A surface that mixes acidic and aromatic side chains on strands with exposed backbone and basic side chains in loops poses a chemical problem: a binder's polar contacts must repay the cost of displacing water. Here that surface belongs to an LTD domain-containing protein, and its partner is a 77-residue minibinder.

Target: MRIRLAATTAAAAGTLIALTAVPAQAAEYTSALKIRGVQYDAPGSDSNNCATGNTDEEYLTIKNYSSTKTVNLKGYAVEDAAGNYYEFPANHYLQPGDYVKLRGGHGTDSDAKNVAYRDNCNFMWNNDKDTIYVYKPSGSRADVHSYTKSGSDPDRNGYIKFHS

Starting binder: QKLSGYDSPEGKKLRRNFFRDFEELDDFGLFDDPSPESIRSKLSQISTEILEKMAEFFREKNPEIYRLIMEELERQR

Folding the sequences together gives this model.
């Protein structure tokens, strides 16, 4: 369990206020946008050629867990432990309860289908272990999850779910 | 009204690196509004101990943010 500092403001008495640690007992991060799951090892050829490879079968799903608020994906970024990086470049309004699928390889982004492509023919998600970072436009972290094939994927199907 | 270089690739990477080192600030909203006025207001809520570590992080990386931190450290003296 990670402990997060939350902003605290003093009453108008002019007292200097330090950040206080707030136990994250029921919630880990305050962001509505969280990592739902990852297809880190897709079936098929591991080719660097996007036209014939299966890099678009590798994907990350990121869900808006707010029941009421739309999240604009513009400026949110995804990174792994090795520093591979993707930033959502344009407005994409993700509705409450919806998820976006961020695929490898090339394709046509579609807000209506909630799909985006990294436009990169290299596999991003390591098939043995990795850490997945999602950053808000401010640079603070919206969500972080680590996985191992041996510990996190008991079915060995190449897919791991972190949240419902 | 934003801090200089806020939207540059270098500015974005600097902030991501900062939050990796200062995980306790992830939900604090320090840079949610990138104006110096908003950042000053947020800095006034941070302890002297944490501000000193933040100053060390920004000293050679962002003089504008460093200056804001040093101003607040002076006020807390």

All structures and binding effects here are computed, not measured. Each variant is compared with the baseline, the best design so far. Replaced residues are the binder's, and the residues they contact are the target's.

## Variant 1

Q: Asp26 bonds with target Lys136, Ser140 and Arg141; Ile46 grazes Ile17 and Leu19. Rate aspartate 26 to glutamate with isoleucine 46 to glutamate: helps, hurts, or neutral?

A: Hurts, by prediction. Glu26 keeps the Arg141 salt bridge, but the binder shifts and its Asp27 loses bonds to Arg4 and Thr30. Either replacement could be responsible.

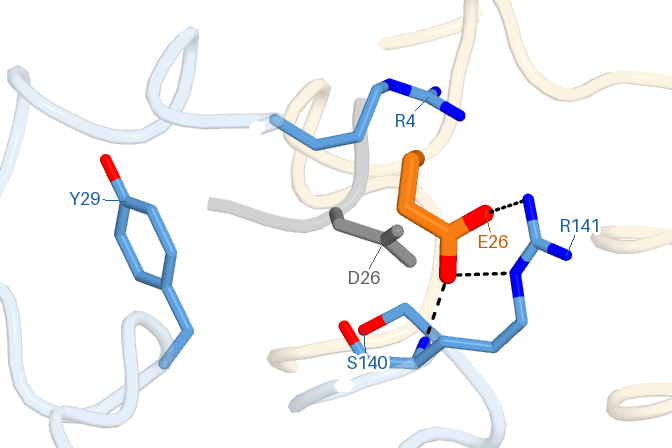
Aspartate 26 to glutamate, old side chain gray and new orange, with target Ser140 and Arg141 in blue. Each close-up shows one of several predicted models, with close polar atoms joined by dashes; a bond that most other predictions lack is treated as absent in the text.

## Variant 2

Q: Phe31 rests against target Ser138. Is phenylalanine 31 to asparagine likely to harm binding?

A: Yes, the predicted harm is large. No reliable binding arrangement emerges; the ring may support the binder's loop.

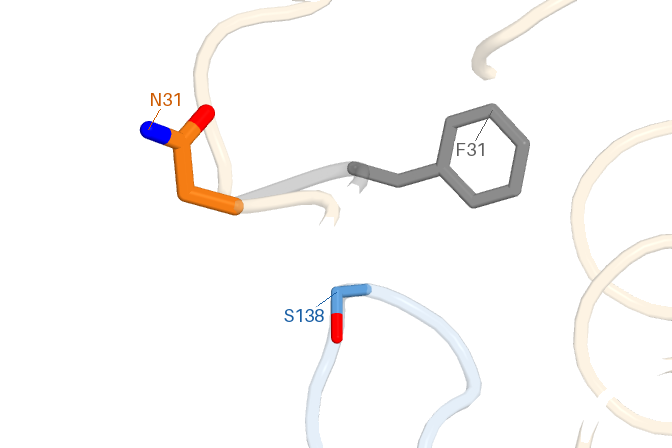
Phenylalanine 31 to asparagine, overlaid on the earlier pose near target Ser138.

## Variant 3

Q: Glu23 forms a salt bridge with target Arg141; Phe28 contacts Ala7 and Leu19. Consider glutamate 23 to glutamine with phenylalanine 28 to leucine. Does this raise, lower, or preserve binding?

A: It raises predicted binding and becomes the baseline. Gln23 still touches Arg141, while Leu28 has no stable partner. The contacts do not explain the gain.

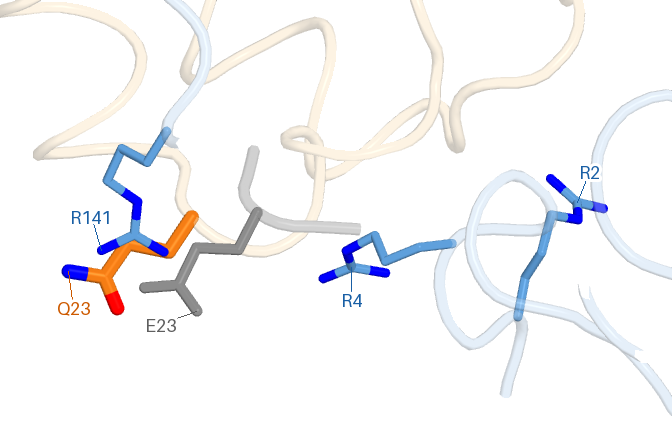
Glutamate 23 to glutamine near target Arg2, Arg4 and Arg141.

## Variant 4

Q: Arg20, in the first helix, pairs with target Glu79 and contacts Tyr133 and Tyr135. Would arginine 20 to glutamate strengthen the grip?

A: No, the modelled grip weakens. Glu20 keeps only a hydrogen bond to Tyr135, and Glu79 probably repels it.

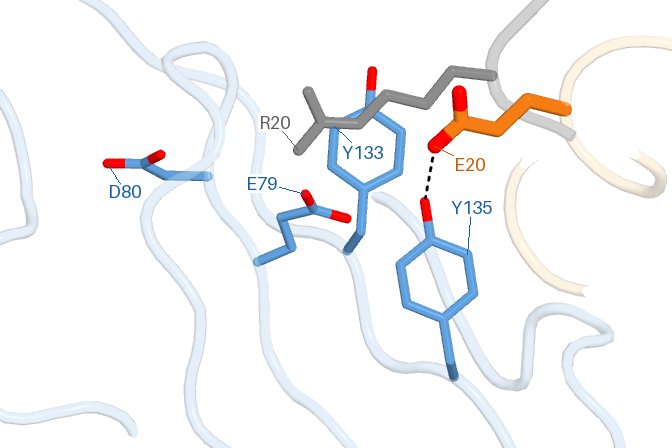
Arginine 20 to glutamate near target Glu79, Tyr133 and Tyr135.

## Variant 5

Q: Phe19 lies against target Gly139 and Ser140; Leu28 lacks a partner. Does phenylalanine 19 to leucine with leucine 28 to lysine tend to improve or spoil binding?

A: It spoils predicted binding badly. Leu19 keeps both contacts and Lys28 finds none, but the binder shifts. A flat ring may suit this backbone better, though lysine could also contribute.

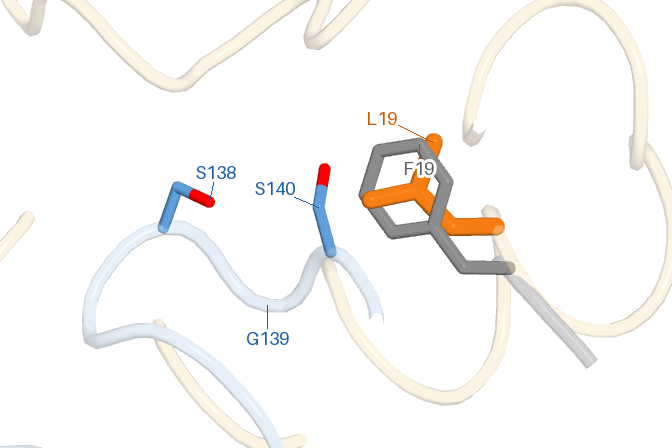
Phenylalanine 19 to leucine near target Gly139 and Ser140.

## Variant 6

Q: Phe19 covers target Gly139 and Ser140, while Ser47 brushes Arg4. Would phenylalanine 19 to leucine with serine 47 to glutamine disrupt binding?

A: Yes, severe disruption is predicted, with no dependable placement. Suspicion falls on the recurring Leu19, although it is not tested alone.

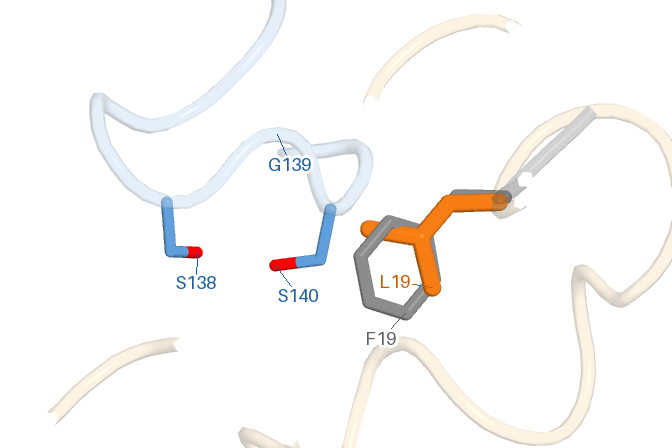
Phenylalanine 19 to leucine, overlaid on the earlier pose near target Gly139 and Ser140.

## Variant 7

Q: Tyr6 grazes target Pro137 and Ser138; Glu24 now lacks a stable contact. Does tyrosine 6 to arginine with glutamate 24 to aspartate help, hurt, or do neither?

A: It greatly hurts computed binding. Arg6 has no partner, Asp24 meets Leu19, and binder Arg15 stops leaning on Ser138, suggesting a poorer seating.

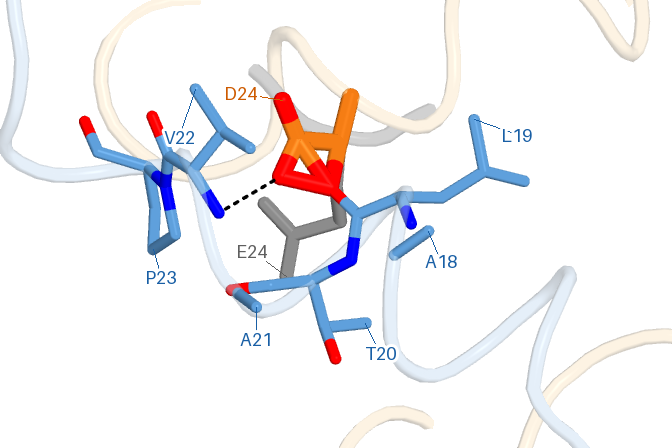
Glutamate 24 to aspartate near target Leu19, with the old binder overlaid on the new pose.

## Variant 8

Q: Arg16 engages target Glu79, Tyr85 and Tyr135; Asp26 holds Lys136, Ser140 and Arg141. Is arginine 16 to glycine with aspartate 26 to alanine likely to be harmful?

A: Yes, very harmful by prediction. No convincing complex forms, plausibly because two polar anchors vanish and glycine loosens the helix.

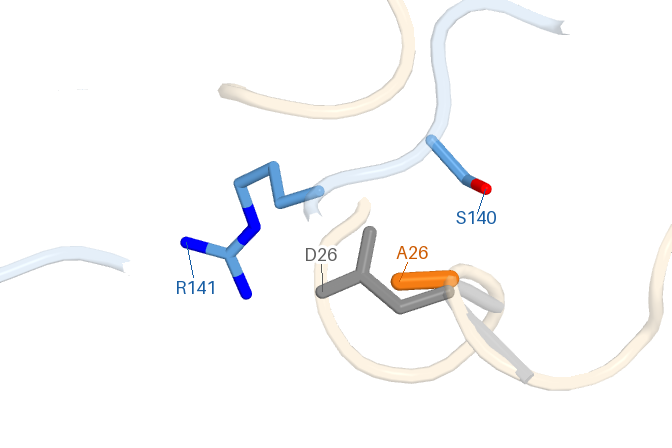
Aspartate 26 to alanine, overlaid on the earlier pose near target Ser140 and Arg141.

## Variant 9

Q: Consider tyrosine 6 to serine, at a loop position skimming target Pro137 and Ser138. Does it raise, lower, or preserve binding?

A: It lowers predicted binding. Ser6 makes no lasting contact, and binder Arg15 loses its hydrogen bond to Pro137. The ring may help position that arginine.

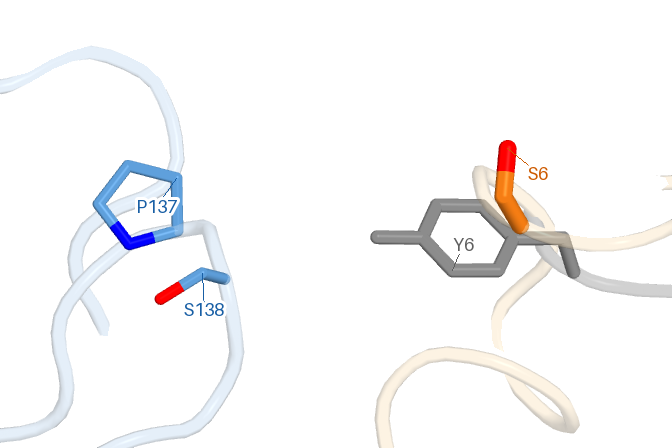
Tyrosine 6 to serine near target Pro137 and Ser138.

## Variant 10

Q: Lys12 and Arg16 form salt bridges with target Glu87 and Glu79, respectively. Would lysine 12 to glutamate with arginine 16 to tyrosine strengthen the grip?

A: No, the modelled grip is far weaker, and the placement uncertain. The helix probably loses its charge match with the acidic strands.

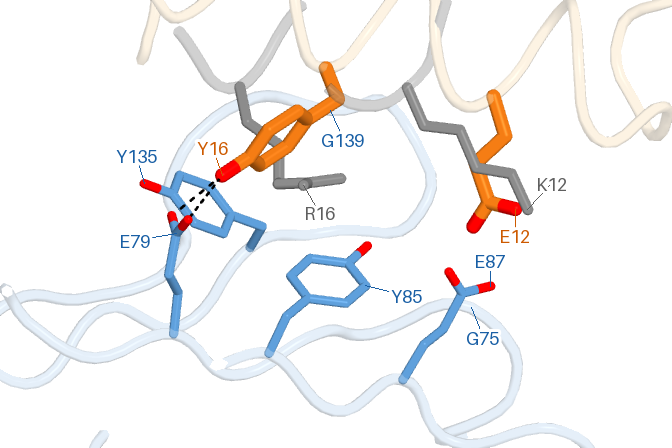
Lysine 12 to glutamate and arginine 16 to tyrosine near target Glu79, Tyr85 and Glu87.

## Variant 11

Q: Phe19 and Asp26 both contact the target loop around Ser140. Does phenylalanine 19 to tyrosine with aspartate 26 to glutamate tend to improve or spoil binding?

A: It tends to spoil predicted binding. Tyr19 keeps the ring's contacts and Glu26 still pairs with Arg141, but the binder shifts. Glutamate may be too long here.

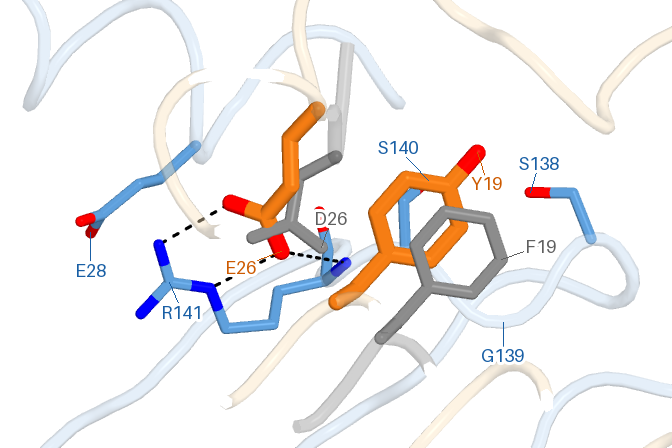
Phenylalanine 19 to tyrosine and aspartate 26 to glutamate near target Gly139, Ser140 and Arg141.

## Variant 12

Q: Tyr6 brushes target Pro137 and Ser138, and Arg15 hydrogen-bonds to their backbone. Would tyrosine 6 to arginine with arginine 15 to asparagine disrupt binding?

A: Yes, computed binding falls sharply. Arg6 settles against both residues, but Asn15 bonds only to Ser138, perhaps lacking the reach for both.

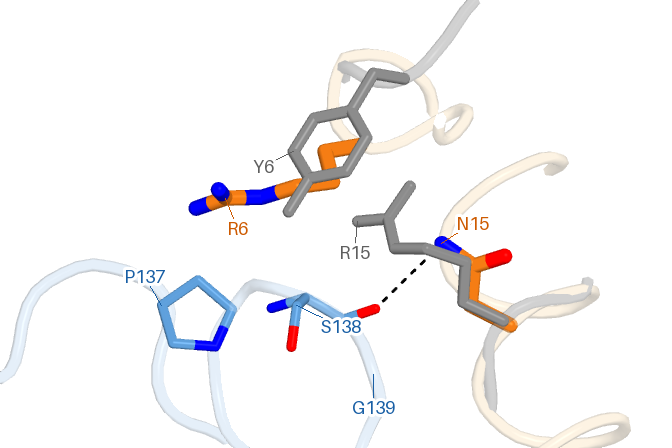
Tyrosine 6 to arginine and arginine 15 to asparagine near target Pro137 and Ser138, with the old binder overlaid.

## Variant 13

Q: In the binder's loops, Gln23 touches target Arg141 and Ser35 has no partner. Rate glutamine 23 to proline with serine 35 to threonine: helps, hurts, or neutral?

A: Helps, by prediction, and both join the baseline. Pro23 only grazes Arg141 and Thr35 stays free, but binder Asp26 now nestles against Ser140, and binder Lys42 against Tyr29. Proline may stiffen the loop usefully.

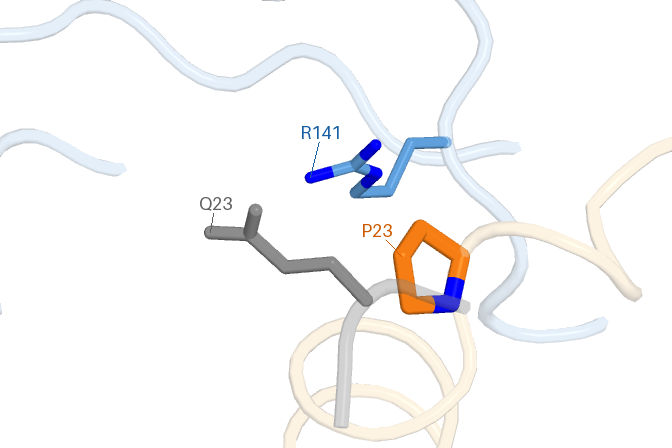
Glutamine 23 to proline near target Arg141.

## Variant 14

Q: Arg20 bonds with target Glu79 and Tyr135; Leu28 now skims Tyr29. Is arginine 20 to isoleucine with leucine 28 to aspartate likely to be harmful?

A: Yes, a large loss is predicted. Ile20 scarcely reaches Tyr135, and Asp28 finds no partner. Losing the long, positive side chain probably contributes.

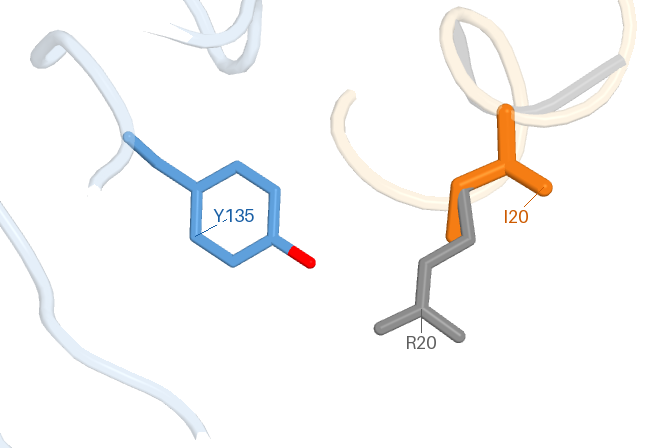
Arginine 20 to isoleucine near target Tyr135, with the old binder overlaid.

## Variant 15

Q: Consider arginine 16 to proline, at a helical position contacting target Glu79, Tyr85 and Tyr135. Does binding rise, fall, or hold?

A: Predicted binding falls steeply, leaving no trustworthy arrangement. Proline cannot supply arginine's bonds and probably distorts the helix.

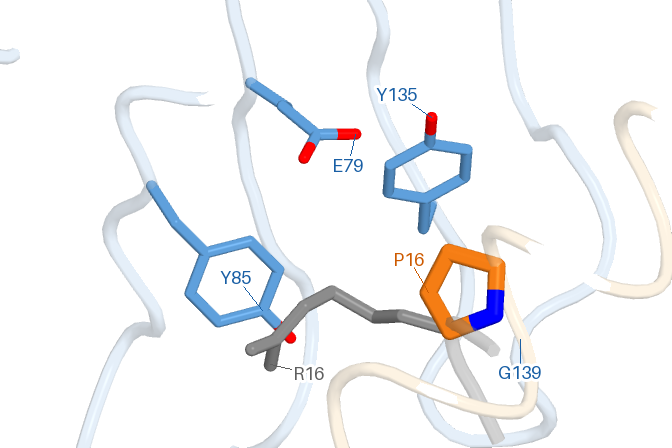
Arginine 16 to proline near target Glu79, Tyr85 and Tyr135.

## Variant 16

Q: Pro23 lightly touches target Arg141, and Gly29 brushes target Tyr29. Would proline 23 to tyrosine with glycine 29 to phenylalanine strengthen the grip?

A: No, the modelled grip weakens greatly. Tyr23 leans on Arg141 and Phe29 grazes Lys136, but binder Asp26 and Asp27 lose bonds to Lys136. The bulky rings may reshape the loop.

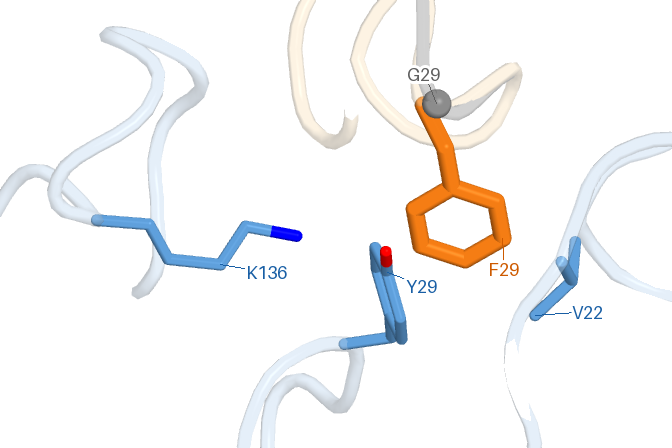
Glycine 29 to phenylalanine near target Tyr29 and Lys136, with the old binder overlaid.

## Variant 17

Q: Asp26 forms a salt bridge with target Arg141, and its backbone bonds to Lys136 and Ser140. Does aspartate 26 to asparagine tend to improve or spoil binding?

A: It improves predicted binding and becomes the baseline. Asn26 loses those bonds but stays against Ser140 and Arg141, still hydrogen-bonding to the latter's backbone. Binder Arg16 and Arg20 also lose their Glu79 salt bridges, so contacts leave the gain unexplained. A neutral amide may be cheaper to bury.

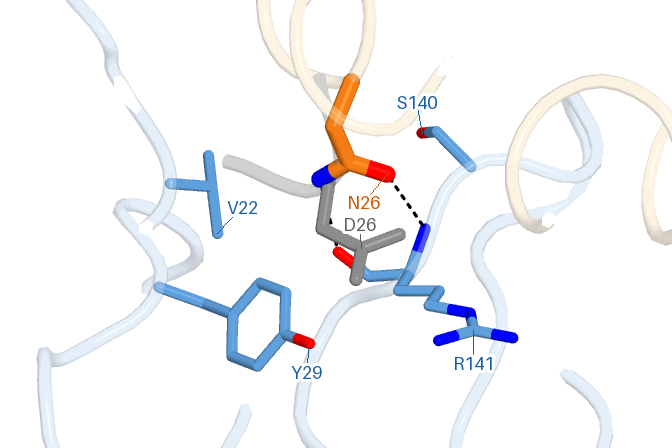
Aspartate 26 to asparagine near target Ser140 and Arg141.

## Variant 18

Q: Tyr6 skims target Pro137 and Ser138; Pro36, in the second helix, lacks a partner. Would tyrosine 6 to histidine with proline 36 to isoleucine disrupt binding?

A: No, predicted binding looks about the same, and the baseline stays. Neither new residue makes a lasting contact; histidine's ring may stand in for tyrosine's.

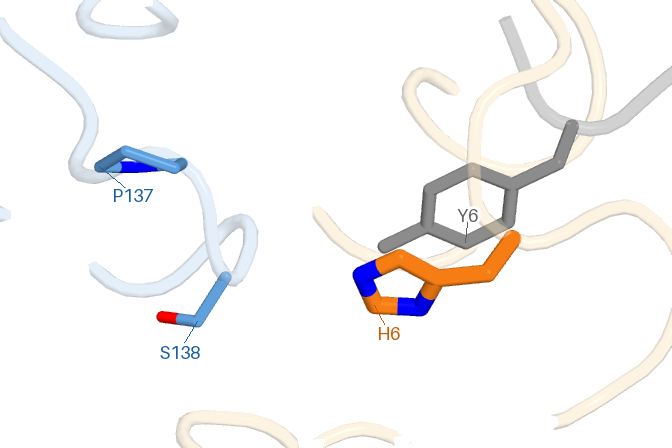
Tyrosine 6 to histidine near target Pro137 and Ser138.

## What the target favors

The best design is variant 17, predicted to bind far better than the start. It carries Pro23, Asn26, Leu28 and Thr35.

Final binder: QKLSGYDSPEGKKLRRNFFRDFPELNDLGLFDDPTPESIRSKLSQISTEILEKMAEFFREKNPEIYRLIMEELERQR

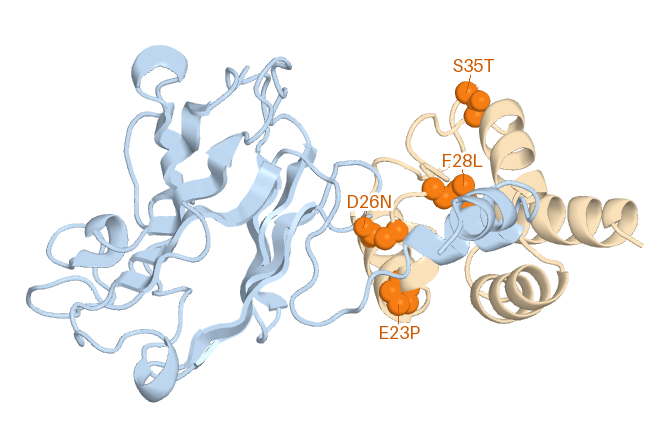
The final complex, target pale blue and binder pale orange, with changed side chains as orange spheres.

The predictions favor a first helix bearing long, positive side chains and a flat ring. In the final complex, binder Lys12 pairs with target Glu87, Arg15 bonds to the backbone of Pro137 and Ser138, Arg16 meets Tyr85 and Tyr135, Phe19 covers Gly139 and Ser140, and Arg20 rests on Arg141.

In the binder's loops, they favor rings at 6 and 31 and a short, neutral amide at 26. Proline at 23, leucine at 28 and threonine at 35 are supported only by paired replacements. The predictions argue against acids facing the target's glutamates, proline or glycine at 16 and, less certainly, glutamate at 26 or bulky rings at both 23 and 29. Not every salt bridge needs keeping: predicted binding improves in both steps that give one up to target Arg141 by swapping an acid for its amide.